Interviewer: The target is CD209 antigen-like protein E from Triplophysa: MDQRSDNFKWVYYNFSFYYFSSEKKSWSNSRQDCKQRGADLVIINSKEEQEFLQKSTAGYYFWIGLRKKKEVWNWIDETTSSTSLWMNGYPRRYNNYCALTSTSGFADDSCNYNYGWICENRVSNRS

The starting nanobody, numbered sequentially along its chain, is: QVQLQESGGGSVQAGGSLTLSCAASGYISKYSLMGWFRQAPGKENEGVAAIFIIDGKTTYADSVKGRFTISRDNAKDTVYLRMNSLKPEDTAIYYCASVTIDIELNPLYLYWGQGTQVTVSS

A model of the two together, with the target as the first chain:
């Protein structure tokens, strides 16, 4: 969606709306911001979706809706992650419980660090 | 608040045509998207076609490109889905949806209709 107002910052792709932050926050605070916007942190469930998002990151890292709970990486909708999307050498072994995306794929870091984030409203998710 | 009412569903032979209508009541922001989604038995809900209110730009799922056309009545808050060359795999419940954005706070509001059945027999 090519809206011209600075106040309209949502980008449309394939029946979803995406918000790319200009600020940096912890994973939890990023998720809360998404919820205040009527969305949640992005869930990436196809190669096509990942390619679209990678073009929009401009080489920066952004929090996504993927986190490690009980030693398992899960999306915030409780589905398990695809291992083929991680950057080479990721995820790392310790102290990193939250996931980021960039032009090269997924990375992980401590959830307390501040990064940009991507919110998504996947319109097809009727519930 | 927005209420959506679909009509035009039914049964048709493969190769046939149907036109669905979605009438909206309530305020539709110029920053809204209106569109059609469908859910076949045992499958996830998927987007079919959408139209942006501000500029009339349309978008389609790959599976329906060239066969389906979404349009809007400029004088009314009514959106149409003309479905041509229907195939058995188009059988589904079709839902009208509206995404309305509150530009001041930038949250998204999503509204759904009750659905209309489309059945395509071979």
């Amino acid at each position: 969606m090519d809206q011209r107002s600075d106040n309209f910052k949502w980008v449309y792709y394939n029946f979803s709306f995406y918000y790319f932050s200009s600020e940096k926050k912890s994973w939890s605070n990023s998720r809360q911001d998404c919820k205040q916007r009527g969305a949640d942190l992005v869930i990436i469930n196809s190669k096509e979706e990942q390619e679209f998002l990678q073009k929009s990151t401009a080489g920066y890292y952004f929090w996504i809706g993927l986190r490690k709970k009980k030693e398992v990486w899960n999306w915030i909708d409780e589905t398990t992650s695809s291992t083929s999307l991680w950057m080479n050498g990721y995820p790392r072994r310790y102290n990193n419980y939250c996931a980021l995306t960039s032009t090269s794929g997924f990375a992980d870091d401590s959830c307390n660090y501040n990064y940009g984030w991507i919110c998504e409203n996947r319109v097809s998710n009727r519930s | 608040q927005v209420q959506l009412q679909e009509s035009g569903g039914g049964s048709v032979q493969a190769g046939g045509s149907l036109t669905l209508s979605c009438a909206a009541s309530g305020y539709i922001s110029k920053y809204s998207l209106m569109g059609w989604f469908r859910q076949a038995p045992g499958k996830e809900n998927e987007g079919v076609a959408a139209i942006f209110i501000i500029d009339g730009k349309t978008t389609y799922a790959d599976s329906v490109k060239g066969r389906f056309t979404i349009s809007r009545d400029n004088a009314k808050d009514t959106v149409y889905l003309r479905m041509n060359s229907l195939k058995p795999e188009d059988t589904a419940i079709y839902y009208c949806a509206s995404v309305t954005i509150d530009i001041e706070l930038n949250p998204l509001y999503l509204y759904w209709g009750q659905g209309t059945q489309v059945t395509v027999s071979s």

Designer: All structures and binding effects here are computational predictions, with no experimental measurements behind them.

Interviewer: What is P107Y/L108K, in CDR3, likely to do to binding?

Designer: Likely diminish it. Neither version has a reliable pose, so contacts can't explain why, and the two mutations can't be judged separately. The starting design remains the incumbent.

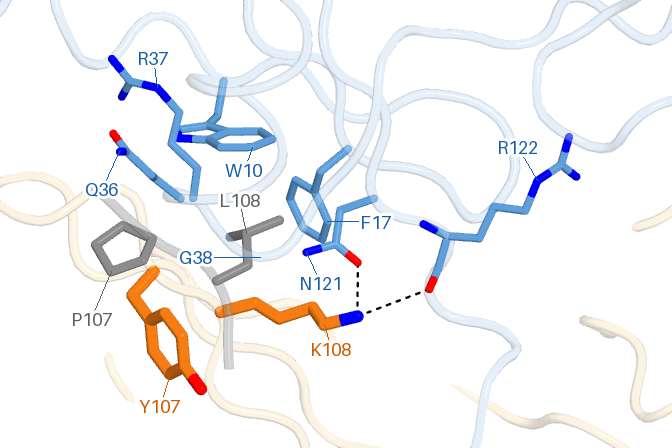
P107Y/L108K near target W10, F17 and R37, with old side chains gray, new ones orange and target residues blue. In every panel, a dashed line is a polar contact in that particular model; some don't hold up in repeat predictions, and the text doesn't count them.

Interviewer: Is A50F, in CDR2, a stronger or weaker binder than the incumbent?

Designer: A weaker one, by prediction, so it is dropped. The larger side chain may be hard to accommodate, but the pose is still too uncertain to tell.

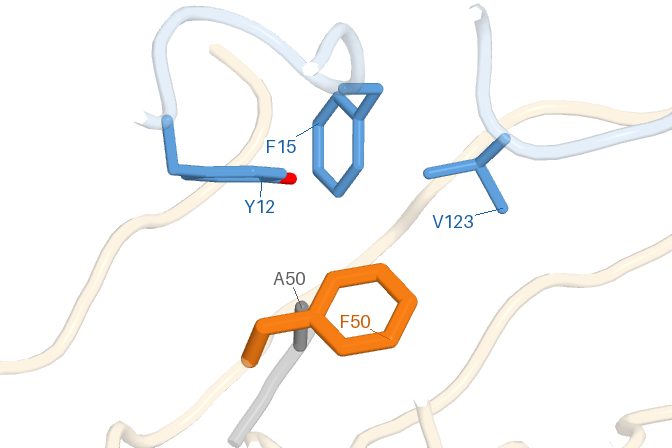
A50F with target Y12, F15 and V123.

Interviewer: Is I103T an upgrade?

Designer: Yes, a predicted upgrade, and the new incumbent. The model now settles on a pose, with this CDR3 threonine just grazing target F8. A smaller, more polar residue may suit the spot, though so light a contact explains little.

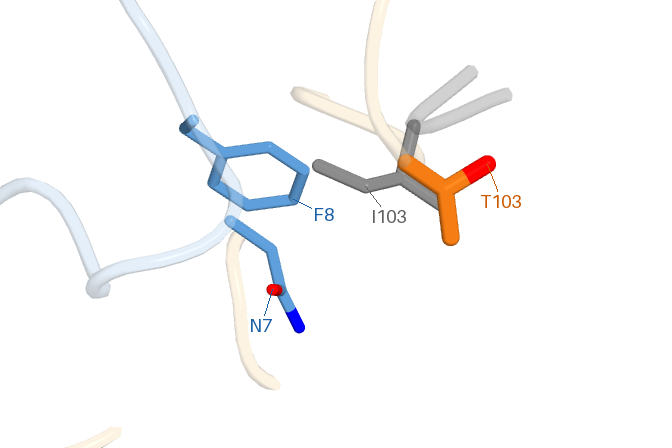
I103T with target N7 and F8.

Interviewer: Is K57T worse at binding than the incumbent?

Designer: No, they're computed to be comparable. Neither lysine nor threonine makes lasting contact with the target from this CDR2 position. K57 stays.

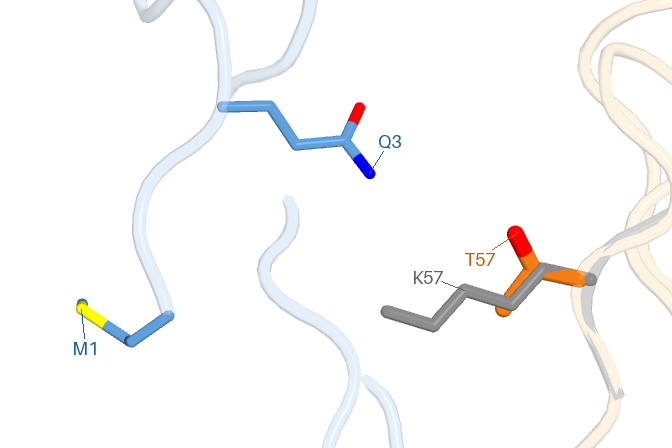
K57T with target M1 and Q3.

Interviewer: Should I expect P107K to leave binding intact, or change it?

Designer: Expect a large change for the better. Proline only brushes target R37, whereas lysine packs against it, and binder I101 gains contact with target W10. Both lysine and arginine are positive, so I infer a benefit from lysine's long hydrocarbon stem, or from freeing the CDR3 backbone of proline's constraint. K107 is carried forward.

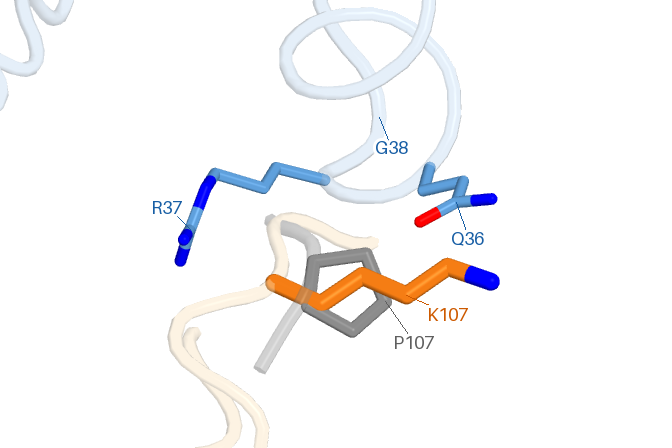
P107K with target Q36, R37 and G38.

Interviewer: Tell me whether F52H gains or loses affinity.

Designer: Neither; predicted affinity is about the same. Either ring at this CDR2 position lies against target Y12, which may be why the swap is tolerated. Binder A50 and T59 pick up target F15, and T59 hydrogen-bonds to target Y12, without net benefit. F52 stays.

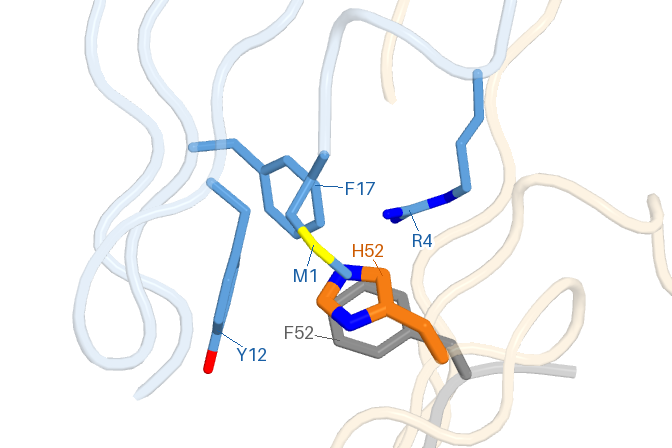
F52H with target R4, Y12 and F17.

Interviewer: What is L108I likely to do?

Designer: Likely nothing. Both isomers sit against target W10, F17 and N121 and keep a backbone-to-backbone hydrogen bond with target R37. Isoleucine adds target G38, and binder L110 meets target V123, but this largely aromatic patch seems content with either aliphatic shape. The incumbent keeps leucine.

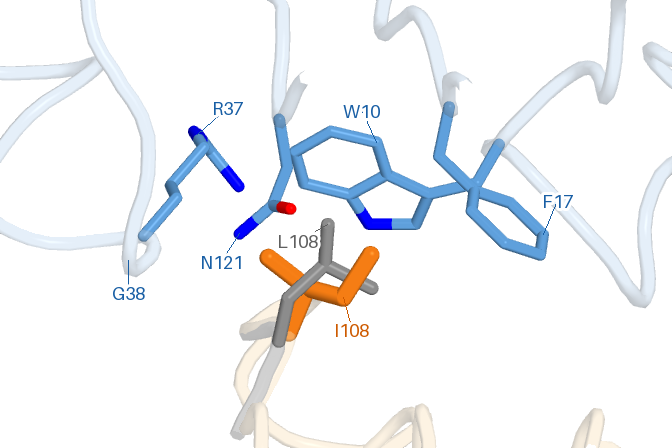
L108I with target W10, F17, R37, G38 and N121.

Interviewer: Which better describes T59I, in CDR2: stronger or weaker?

Designer: Weaker in the model, so it is set aside. Isoleucine retains threonine's contact with target Y12 and adds F15, while binder L110 reaches target V123. However, binder I101 loses target F17. That loss, or removal of the hydroxyl, may outweigh the added hydrophobic contact.

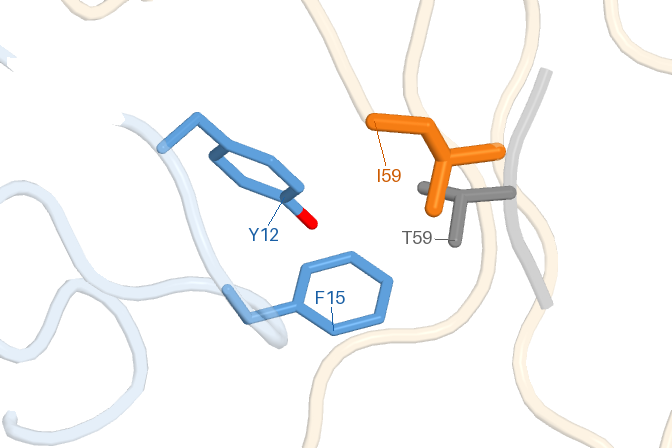
T59I with target Y12 and F15.

Interviewer: Would K57Y be an upgrade?

Designer: Yes, by prediction, and it becomes the incumbent. Where lysine had no steady partner, tyrosine packs against target R4, and binder D55 forms a salt bridge with that arginine. Aromatic rings pair well with arginine's flat, charged end. Since threonine made no difference earlier, the ring probably matters more than removing the charge.

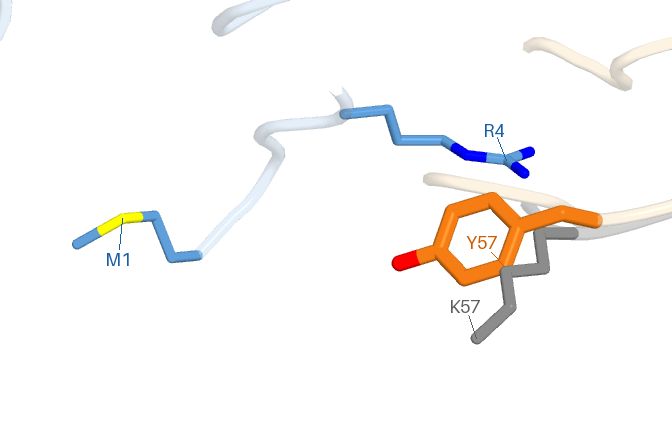
K57Y with target M1 and R4.

Interviewer: Does F52E bind worse than the incumbent?

Designer: Yes, it's predicted to be worse and isn't kept. Phenylalanine touches target R4 and Y12, but glutamate holds only Y12. Binder D55 and Y57 also lose R4. New contacts from binder Y31 to target R4, A50 to F15 and T59 to Y12 don't compensate. A ring here seems to support the cluster around the arginine better than an opposite charge does.

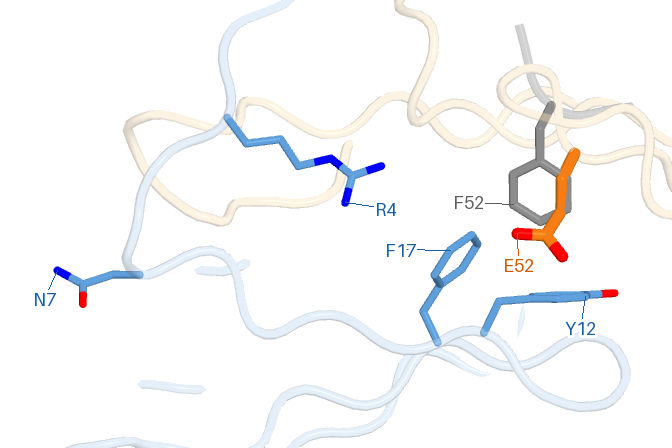
F52E with target R4, Y12 and F17.

Interviewer: Would the reversion K107P leave binding intact?

Designer: No, the model changes it greatly for the worse. Packing against target R37 dwindles to a graze, and although binder A50 gains target F15, both D55 and Y57 let go of target R4. This CDR3 position apparently influences how CDR2 sits too. Lysine stays.

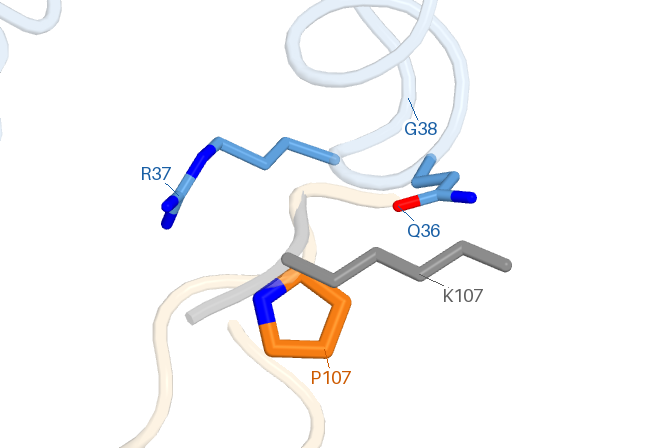
K107P with target Q36, R37 and G38.

Interviewer: Does N106E, in CDR3, gain or lose affinity?

Designer: Neither; computed affinity is essentially unchanged. Asparagine packs against target F8 and K9 and hydrogen-bonds to W10. Glutamate keeps K9, has a backbone hydrogen bond to W10 and adds salt bridges to K9 and R37, but gives up F8. Exposed salt bridges often barely repay the cost of shedding water, which may apply here. N106 remains.

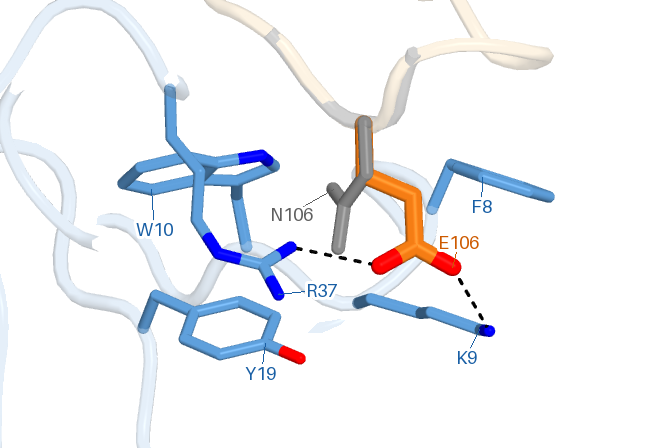
N106E with target F8, K9, W10 and R37.

Interviewer: What is I101P likely to do to binding?

Designer: Likely diminish it sharply, so isoleucine stays. It spans target N7, F8 and W10, while proline reaches only F8. Binder N106 gains a backbone hydrogen bond to target R37, but the lost packing, perhaps with a distorted CDR3, appears to count for much more.

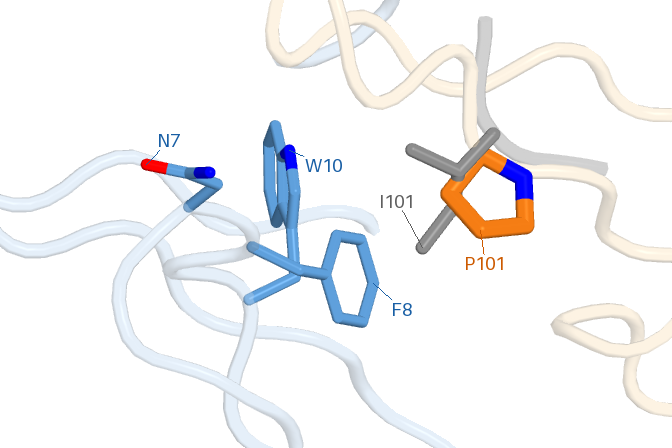
I101P with target N7, F8 and W10.

Interviewer: Is N106Q/L110A a stronger binder or a weaker one?

Designer: A weaker one, as modelled, and both mutations are discarded. Glutamine trades target F8 for Y19, keeping K9 and a hydrogen bond to W10, now through backbone. Further along CDR3, alanine loses leucine's contact with target V123. Binder T103 shifts from target F8 to N7, and F52 gains target F17. The lost hydrophobic contacts could be responsible, but neither mutation is isolated.

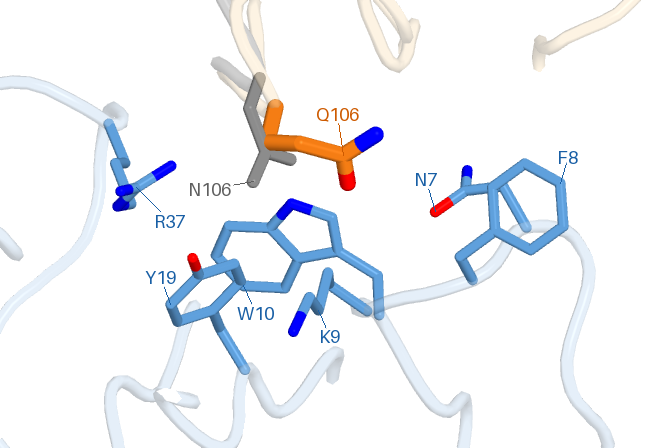
N106Q with target F8, K9, W10 and Y19.

Interviewer: Is K30E/L110N an upgrade?

Designer: Yes, a predicted upgrade, and both join the incumbent. Position 30, in CDR1, has no stable target contact either way. N110 exchanges leucine's packing on target V123 for a hydrogen bond to target N121. Binder F52 gains target F17, T59 gains D2, and W112 picks up packing on S124 as binder N45 loses it. The new bond is a plausible contributor, but so is the charge reversal, and the credit can't be divided.

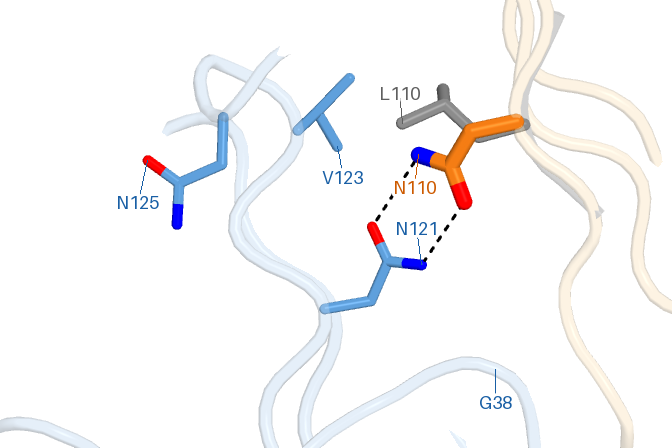
L110N with target N121 and V123.

Interviewer: Is A50W worse at binding than the incumbent?

Designer: Yes, far worse by prediction, so alanine stays. Tryptophan keeps target F15 and adds V123, but binder framework F37 loses both, and F52 loses target F17. F37 and W112 make new contacts toward the target's tail, at R126 and N125 respectively. With phenylalanine also unfavorable here, I infer that bulk displaces well-placed neighbors.

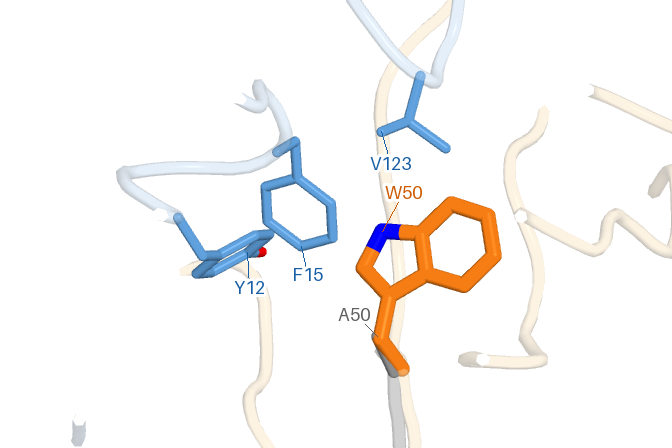
A50W with target Y12, F15 and V123.

Interviewer: Should I expect Y31H, in CDR1, to change binding?

Designer: Expect it to stay intact. Either ring rests against target F8, and binder I101 loses target W10 with no clear predicted cost. Y31 is retained.

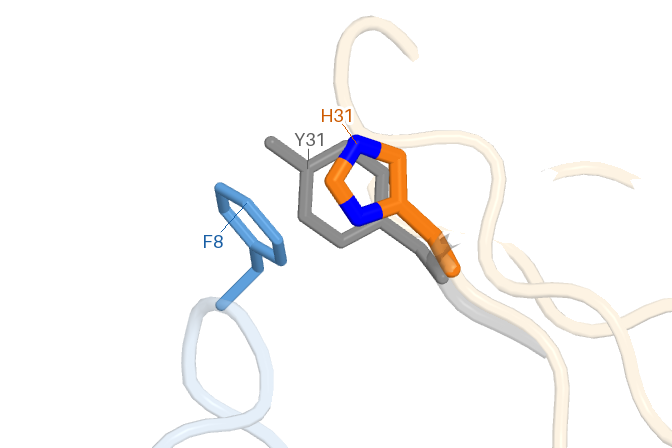
Y31H with target F8.

Interviewer: Which design comes out best overall?

Designer: The one carrying K30E/K57Y/I103T/P107K/L110N, which has a confident modelled interface and is predicted to bind far better than the start: QVQLQESGGGSVQAGGSLTLSCAASGYISEYSLMGWFRQAPGKENEGVAAIFIIDGYTTYADSVKGRFTISRDNAKDTVYLRMNSLKPEDTAIYYCASVTIDTELNKLYNYWGQGTQVTVSS

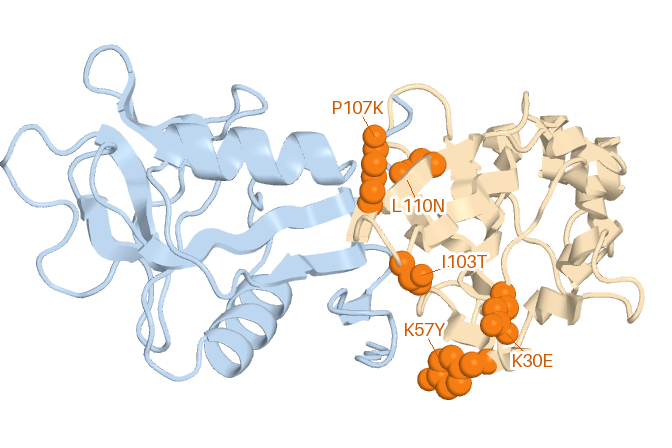
The final complex, with the target pale blue, the binder pale orange and side chains that differ from the start as orange spheres.

Interviewer: What does this target want from a binder?

Designer: The predictions favor hydrophobic cover for its aromatic residues. Binder I101 and L108 meet target W10, while L33, F52, V99 and L108 surround target F17, and Y31 and T103 touch target F8. Framework F37 and W112 cover target V123 and S124.

Target arginines are served by packing as well as charge: lysine at binder 107 for R37, and rings at 52 and 57 with aspartate at 55 for R4. The models also favor a small residue at binder 50 and threonine at 59 and 103. Asparagine at 110 bonds to target N121, though its benefit is seen only together with E30. Histidine at 31 or 52, isoleucine at 108 and glutamate at 106 are tolerated without gain.

The predictions argue against proline at 101 or 107, bulky aromatics at 50, glutamate at 52 and isoleucine at 59. Throughout, a new contact is worth weighing against what its neighbors lose.